Shaping a nanobody against a bacterial immunity protein

A tryptophan on a loop stands out in the mostly helical site on our target, immunity protein 8 of a polymorphic toxin system from Thermomonosporaceae. The binder is a nanobody, with three variable loops called CDR1, CDR2 and CDR3.

Target sequence: MNEAVLIEVTVLWAEHLGAPWPEELYRVDDRDGDVVEIDGAMAGCISTYVQDRGVLDAKRSRILQACARDLQKILPHLHGEGAQYIRRLIRMAELIGRPEDAVTSSS

Starting nanobody: QLQLVESGGGLVQAGGSMRLSCAASGTDDIFWFGWHRQAPGKQRELVAKIVLGVPAYDDSVKGRFTISRDNTKNTVYLQMNSLKVEDTAVYYCAAFVFEEPDKAYWGQGTQVTVSS

Predicted structure:
């Protein structure tokens, strides 16, 4: 079990739930997807990961990573609080998607 | 499966108040409710959301609108005060459920018209 990753995601998730909706994000054009719907889908995946203590099924993992890729396309157009909000979602997706064995197996 | 029915829209004068309701029916656990609006010729935009009991608002409505949820009725509300003509739009309820996080469920919308 990767307890350090679970703790970091849990802290970031609590910070995310308490964060106000940044002004920048509600003016986003629909060119790279609906940021509100991406936020909702990622919230479902991340909250499941936290609730299940660091376990996420393959379906939700794929959804989470696809959402993160969409956010990475949006991020260059954002500044300030909007960018921070989006980076936090991307960071949580990266932590959850990190292969548990990849670093350990190499060493 | 999950169905969302909005009610409470209509005509109101500027400065007035209105309360929208969105009743959810079905068997799913809803973790995310949101109110969106779409004015003619504009893109749909988030007005307010409530996620795991935590509300968040678009800045244009902060202090005037309040989102709330009654878990015993599986219903989300939008209390709209100090209404302005620019609040005129079709208001949509949306929800996400834990079992299908990549699928947003949408209501059919309710018209809100604010006259001067």
């Amino acid at each position: 079990m990767n307890e350090a990753v679970l703790i970091e995601v849990t802290v970031l998730w609590a910070e995310h739930l308490g964060a106000p909706w940044p002004e920048e994000l509600y003016r986003v054009d629909d060119r790279d997807g609906d940021v509100v719907e991406i936020d909702g889908a990622m919230a479902g995946c991340i909250s499941t990961y936290v609730q299940d203590r660091g376990v996420l099924d393959a379906k939700r993992s794929r959804i989470l990573q696809a959402c993160a890729r969409d956010l990475q396309k949006i991020l260059p157009h954002l500044h300030g609080e909007g960018a921070q909000y989006i980076r936090r979602l991307i960071r949580m997706a990266e932590l959850i998607g990190r292969p548990e064995d990849a670093v350990t197996s190499s060493s | 499966q999950l169905q969302l029915v909005e009610s409470g829209g209509g005509l109101v004068q500027a400065g007035g108040s209105m309360r929208l309701s969105c009743a959810a029916s079905g068997t799913d656990d809803i973790f995310w409710f949101g109110w969106h609006r779409q004015a003619p010729g504009k893109q749909r935009e988030l007005v307010a959301k409530i996620v795991l009991g935590v509300p968040a608002y678009d800045d244009s409505v902060k202090g005037r609108f309040t989102i709330s949820r009654d878990n015993t009725k599986n219903t989300v509300y939008l209390q709209m005060n100090s209404l302005k003509v620019e609040d005129t739009a079709v208001y949509y309820c949306a929800a996400f459920v834990f079992e299908e996080p990549d699928k947003a469920y949408w209501g059919q919308g309710t018209q809100v018209t604010v006259s001067s």

Numbering runs sequentially along each chain and follows no antibody scheme. Every structure and outcome here comes from a computer prediction, with nothing measured. Each candidate is made from, and compared with, the baseline: the best design so far.

1. Q: What does K49N+F96H do? Binder Lys49 forms a salt bridge with target Asp39, hydrogen-bonds to Tyr85 and rests on Trp21, while binder Phe96 covers target Glu37 and Gly40. A: The calculation strongly disfavors it. No reliable pose emerges. Losing the charge pair, the nonpolar ring or both could be responsible.

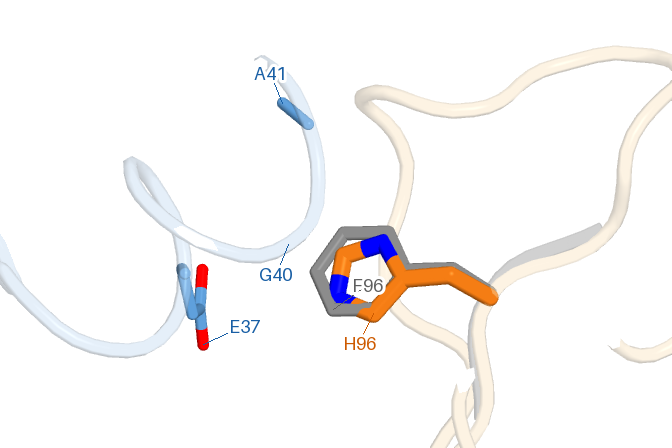
F96H overlaid on the baseline pose near target Glu37, Gly40 and Ala41, with the old side chain gray, the new one orange and target residues blue. In every panel, a dashed line is a polar contact in that particular model; only those that persist from model to model count as bonds in the text.

2. Q: How does D28S+L52V+A104L fare? Binder Asp28 has no steady partner, Leu52 lies against target Trp13 and Leu17, and binder Ala104 grazes target Glu37. A: It comes out about level, and the baseline stays. Val52 only brushes target Leu17 and Ser47, while Leu104 packs against target Glu37, so a loss and a gain may cancel.

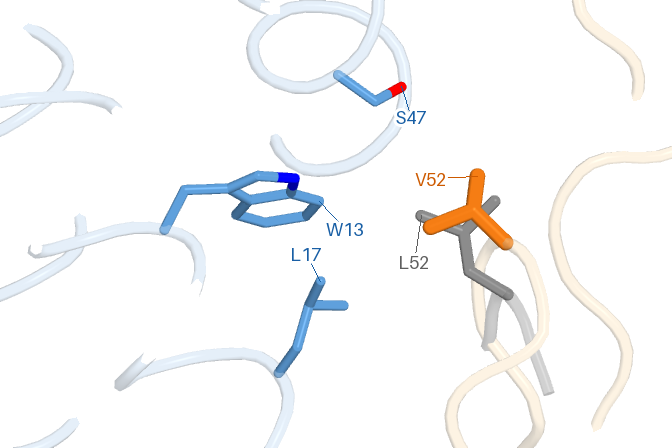
L52V beside target Trp13, Leu17 and Ser47.

3. Q: What about K49L+A56F, which replaces the lysine paired with target Asp39 and an alanine skimming target Trp21? A: It falls far behind in the prediction, with no dependable placement. Leucine cannot make lysine's polar bonds, and the new ring may also crowd the target's loop.

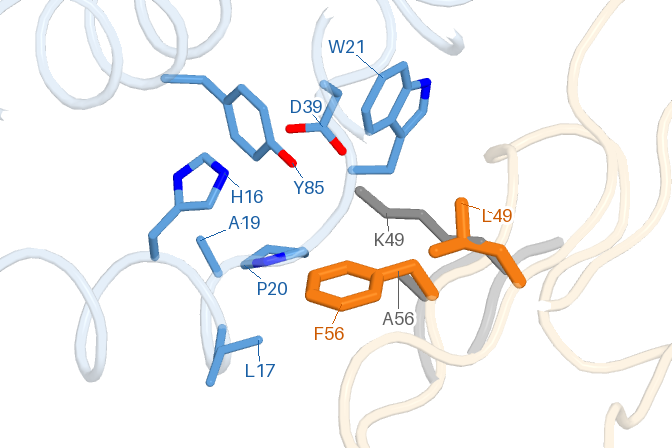
K49L+A56F overlaid on the baseline pose near target Leu17, Trp21, Asp39 and Tyr85.

4. Q: Where does W32F+V54W+E99A land? Binder Trp32 touches target Val36 and Gly40, Val54 meets target Leu17, and Glu99 just reaches target Lys59 and Arg60. A: The prediction is essentially unchanged, so nothing is kept. Phe32 retains only Gly40, and the other two positions keep their partners. The much larger Trp54 finds no new ones.

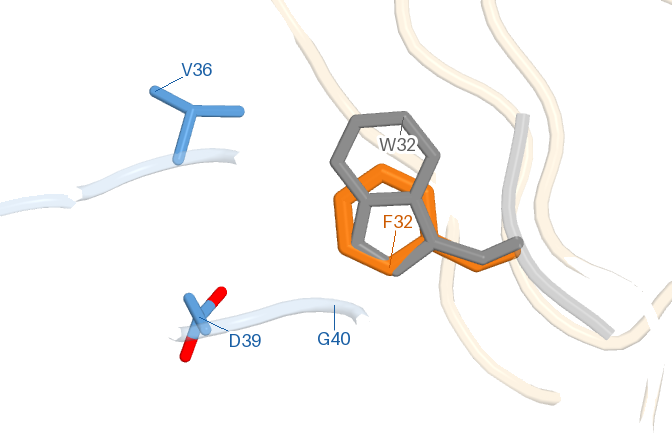
W32F beside target Val36, Asp39 and Gly40.

5. Q: What follows from V54F+A56S+A104L? Binder Val54 sits on target Leu17, while the alanines lightly touch target Trp21 and Glu37, respectively. A: The calculation favors it, and all three mutations enter the baseline. Phe54 stays on Leu17, Ser56 grazes target Ala19 and Trp21, and Leu104 rests against Glu37. Fuller packing may help, although A104L also appears in the level candidate 2.

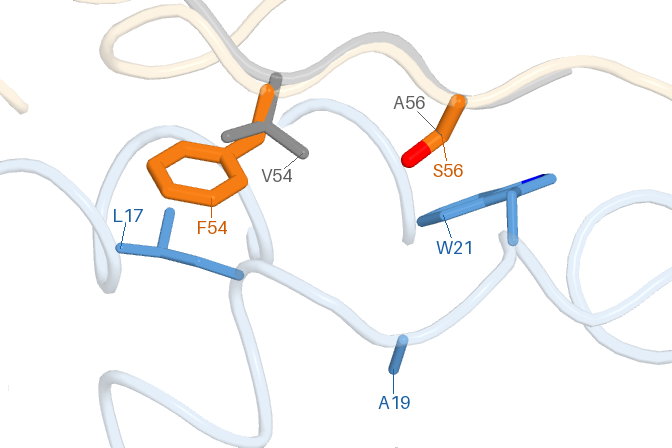
V54F+A56S with target Leu17, Ala19 and Trp21.

6. Q: How does F31Y+Y57M+D102Y compare? Binder Phe31 covers target Ala43 and Gly44, Tyr57 brushes target Trp21, and Asp102 meets target Ile63. A: It roughly ties, and the baseline holds. Tyr31 adds a hydrogen bond to the target's Gly40 backbone, Met57 skims target Trp21 and Tyr26, and Tyr102 contacts target Lys59 and Ile63. These contacts do not explain the lack of gain.

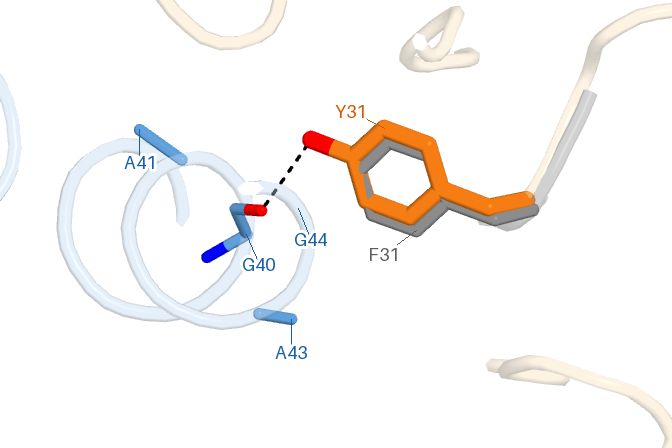
F31Y beside target Gly40, Ala41, Ala43 and Gly44.

7. Q: What happens with F31V+F54V, replacing one ring over target Ala43 and Gly44 and another on target Leu17? A: It comes out far behind. Val31 keeps only Gly44, while Val54 still reaches Leu17. Short, branched valine probably covers these surfaces less well, though the two effects cannot be separated.

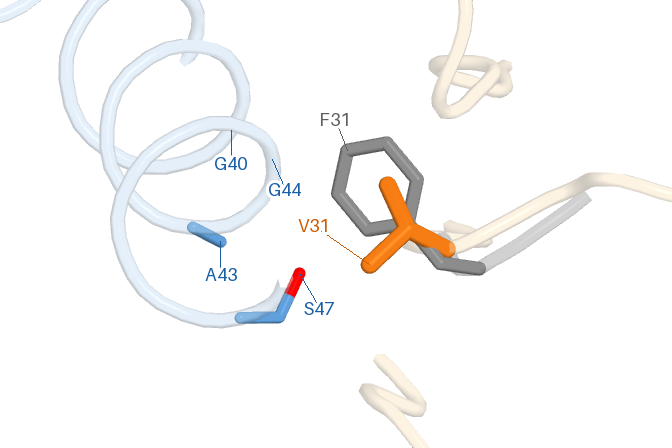
F31V with target Gly40, Ala43, Gly44 and Ser47.

8. Q: And F31Y+L52V+F98Q? Binder Phe31 lies on target Ala43 and Gly44, Leu52 touches target Trp13 and Leu17, and Phe98 makes a backbone hydrogen bond with target Arg60. A: It comes out ahead in the prediction and becomes the baseline. Tyr31 keeps its packing and bonds to the target's Gly40 backbone, while Val52 retains only Leu17. Gln98 keeps the backbone bond and adds a hydrogen bond to target Thr48. The other two mutations appear in earlier ties, so Gln98 is a plausible but unproven contributor.

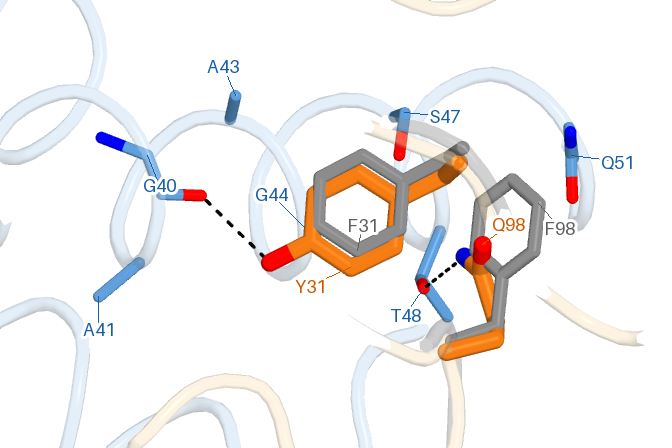
F31Y+F98Q along target Gly40, Ala43, Gly44, Ser47 and Thr48.

9. Q: What comes of S56M+F96S+L104Y? In this baseline, binder Ser56 hydrogen-bonds to the target's Trp21 backbone, Phe96 covers target Glu37, Gly40 and Ala41, and binder Leu104 also meets Glu37. A: It is heavily disfavored by the calculation, which cannot settle on a pose. Serine at 96 would leave the helix uncovered, and either larger replacement could add crowding.

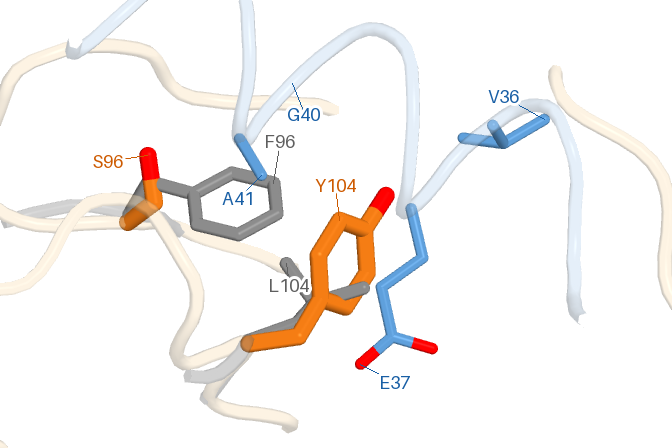
F96S+L104Y overlaid on the baseline pose near target Val36, Glu37, Gly40 and Ala41.

10. Q: How does Y31Q+D58I+Q98H do? Binder Tyr31 engages target Gly40, Ala43 and Gly44, Asp58 grazes target Tyr26, and Gln98 bonds to target Thr48 and Arg60. A: It is about even and is not adopted. Gln31 has no steady contact, and binder Pro101 leaves target Cys45. However, Ile58 packs against Tyr26, binder Asp59 gains a backbone hydrogen bond there, and His98 rests on Thr48 while keeping the Arg60 bond. Gains at Tyr26 may offset the missing ring.

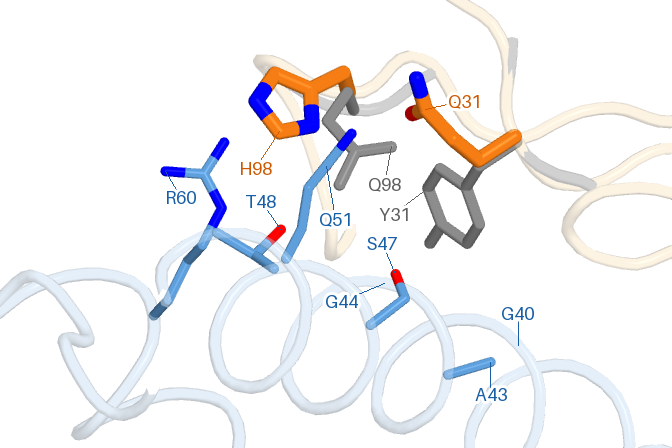
Y31Q+Q98H with target Gly40, Ala43, Gly44, Thr48 and Arg60.

11. Q: What does Y31W+F96G+D102E bring? Both original rings sit on the target helix around Gly40, and binder Asp102 touches target Ile63. A: It trails far behind in the prediction, and its placement is uncertain. Removing the side chain at 96 is a likely cause, though bulky Trp31 may contribute.

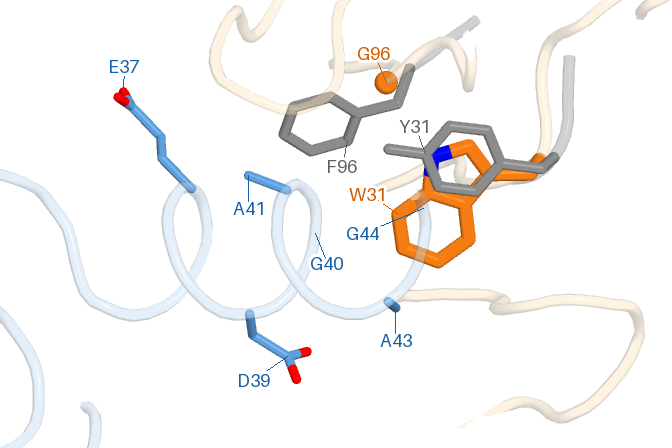
Y31W+F96G near target Glu37, Gly40, Ala41, Ala43 and Gly44.

12. Q: Where does S56R+F96Y stand? Binder Ser56 bonds to the target's Trp21 backbone, and Phe96 lies across target Glu37, Gly40 and Ala41. A: It is strongly disfavored. Arg56 bonds to the backbone of target Leu17, Gly18 and Ala19, and Tyr96 keeps its packing while bonding to the Glu37 backbone. Binder Gln98 gains a bond to target Ser47, and binder Glu99 loses one to target Lys59. The contacts leave so large a drop unexplained.

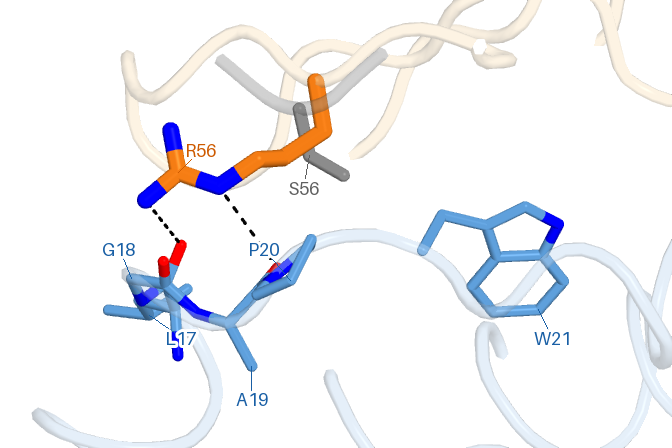
S56R beside target Leu17, Gly18, Ala19, Pro20 and Trp21.

13. Q: What about K49I+L104Q? Binder Lys49 bonds to target Asp39 and Tyr85, and Leu104 leans on target Glu37. A: It comes out far behind, without a trustworthy pose. Every lysine replacement so far ends this way, which suggests that its charge and reach matter, although each comes with another mutation.

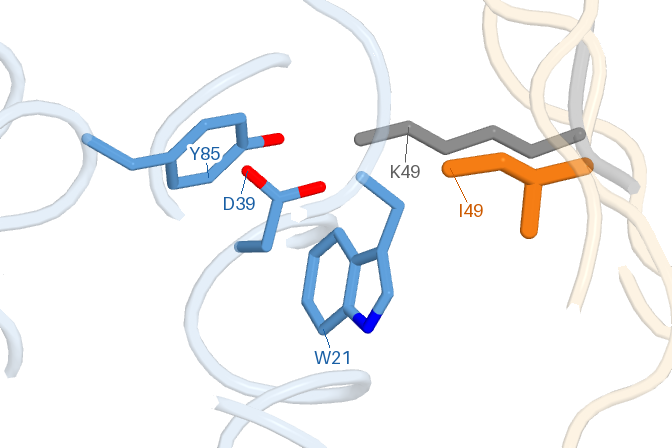
K49I with target Trp21, Asp39 and Tyr85.

14. Q: How does Y31L+Y57F fare? Binder Tyr31 bonds to target Gly40 and covers Ala43 and Gly44, while binder Tyr57 skims target Trp21. A: The calculation disfavors it by a wide margin. Leu31 touches only Gly44, and Phe57 has no steady partner. Reduced helix coverage may matter, but candidate 10 tolerates losing that ring, so Y57F cannot be dismissed.

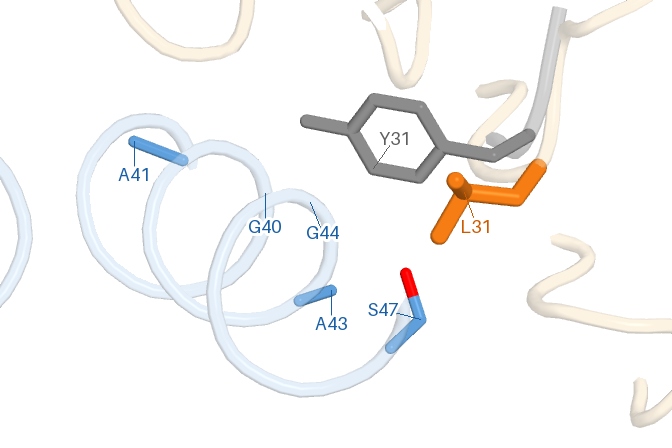
Y31L beside target Gly40, Ala43, Gly44 and Ser47.

15. Q: What happens with Y31F+V51F+Q98W? Binder Tyr31 bonds to the target's Gly40 backbone, Val51 touches target Leu17, and Gln98 bonds to target Thr48 and Arg60. A: It comes out behind. Phe51 reaches target Trp13, Leu17, Ala43 and Ser47, but Phe31 keeps only target Gly44, and Trp98 trades the Thr48 bond for packing on Ser47. Binder Trp32 and Val52 lose Gly40 and Leu17, respectively. Lost hydrogen bonds or crowding may outweigh the added packing.

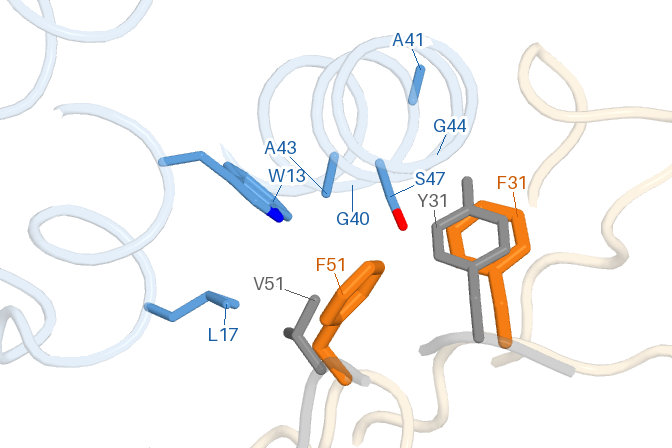
Y31F+V51F with target Trp13, Leu17, Gly40, Ala43, Gly44 and Ser47.

16. Q: What does V51L+E100N do? Binder Val51 rests on target Leu17, and binder Glu100 has no steady partner. A: It is favored by the calculation and becomes the baseline. Leu51 spans target Trp13, Leu17 and Ala43, and Asn100 hydrogen-bonds to target Lys59. Binder Leu46 and Lys49 gain contacts with target Tyr26, and Ser56 with target Trp21, while binder Trp32 and Phe96 lose target Gly40 and Ala41, respectively. Leucine plausibly suits this nonpolar patch, but the new hydrogen bond could matter too.

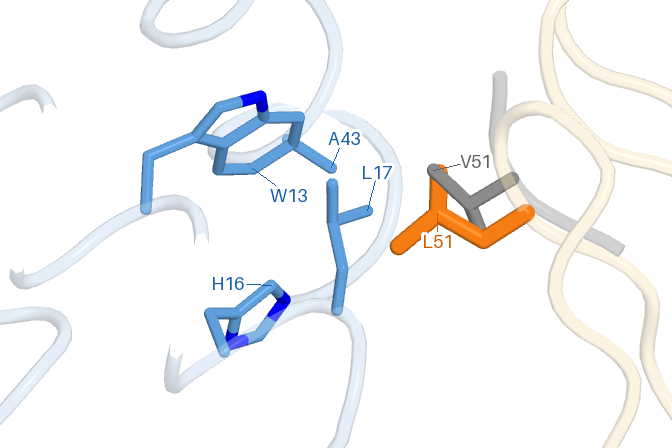
V51L beside target Trp13, His16, Leu17 and Ala43.

Candidate 16 is the best overall, far ahead of the start in the prediction and with a confidently modelled interface. It carries F31Y+V51L+L52V+V54F+A56S+F98Q+E100N+A104L.

Final nanobody: QLQLVESGGGLVQAGGSMRLSCAASGTDDIYWFGWHRQAPGKQRELVAKILVGFPSYDDSVKGRFTISRDNTKNTVYLQMNSLKVEDTAVYYCAAFVQENPDKLYWGQGTQVTVSS

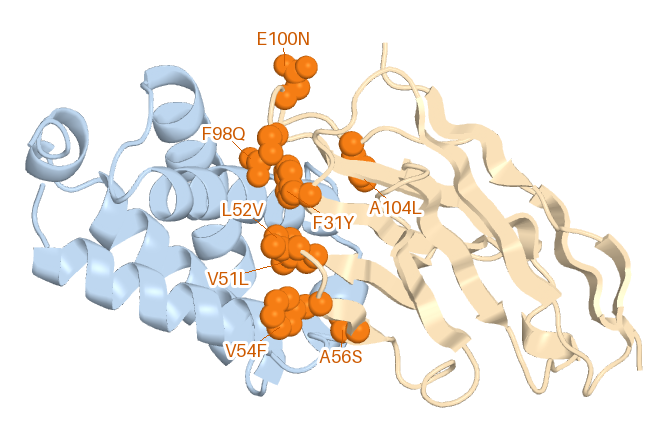
The final complex, with the target pale blue, the binder pale orange and side chains that differ from the start as orange spheres.

So what does this target want? Because the mutations come in groups, each preference is an inference. The predictions most consistently favor keeping binder Lys49, whose long, charged side chain reaches target Asp39 and Tyr85, and binder Phe96, whose flat ring covers the helix at target Gly40. Every candidate replacing either falls far behind, even with tyrosine at 96.

Around that core, they favor nonpolar Leu51, Val52 and Phe54 against target Leu17, and Leu104 against target Glu37. Binder Tyr31 offers both helix coverage and a hydrogen bond, although glutamine is tolerated there in one combination. In CDR3, the amides of Gln98 and Asn100 suit target Ser47, Thr48 and Lys59.

The predictions argue against combinations with valine or leucine at binder position 31, bulky residues at 56, or large rings at both 51 and 98. Extra contacts alone do not guarantee stronger predicted binding.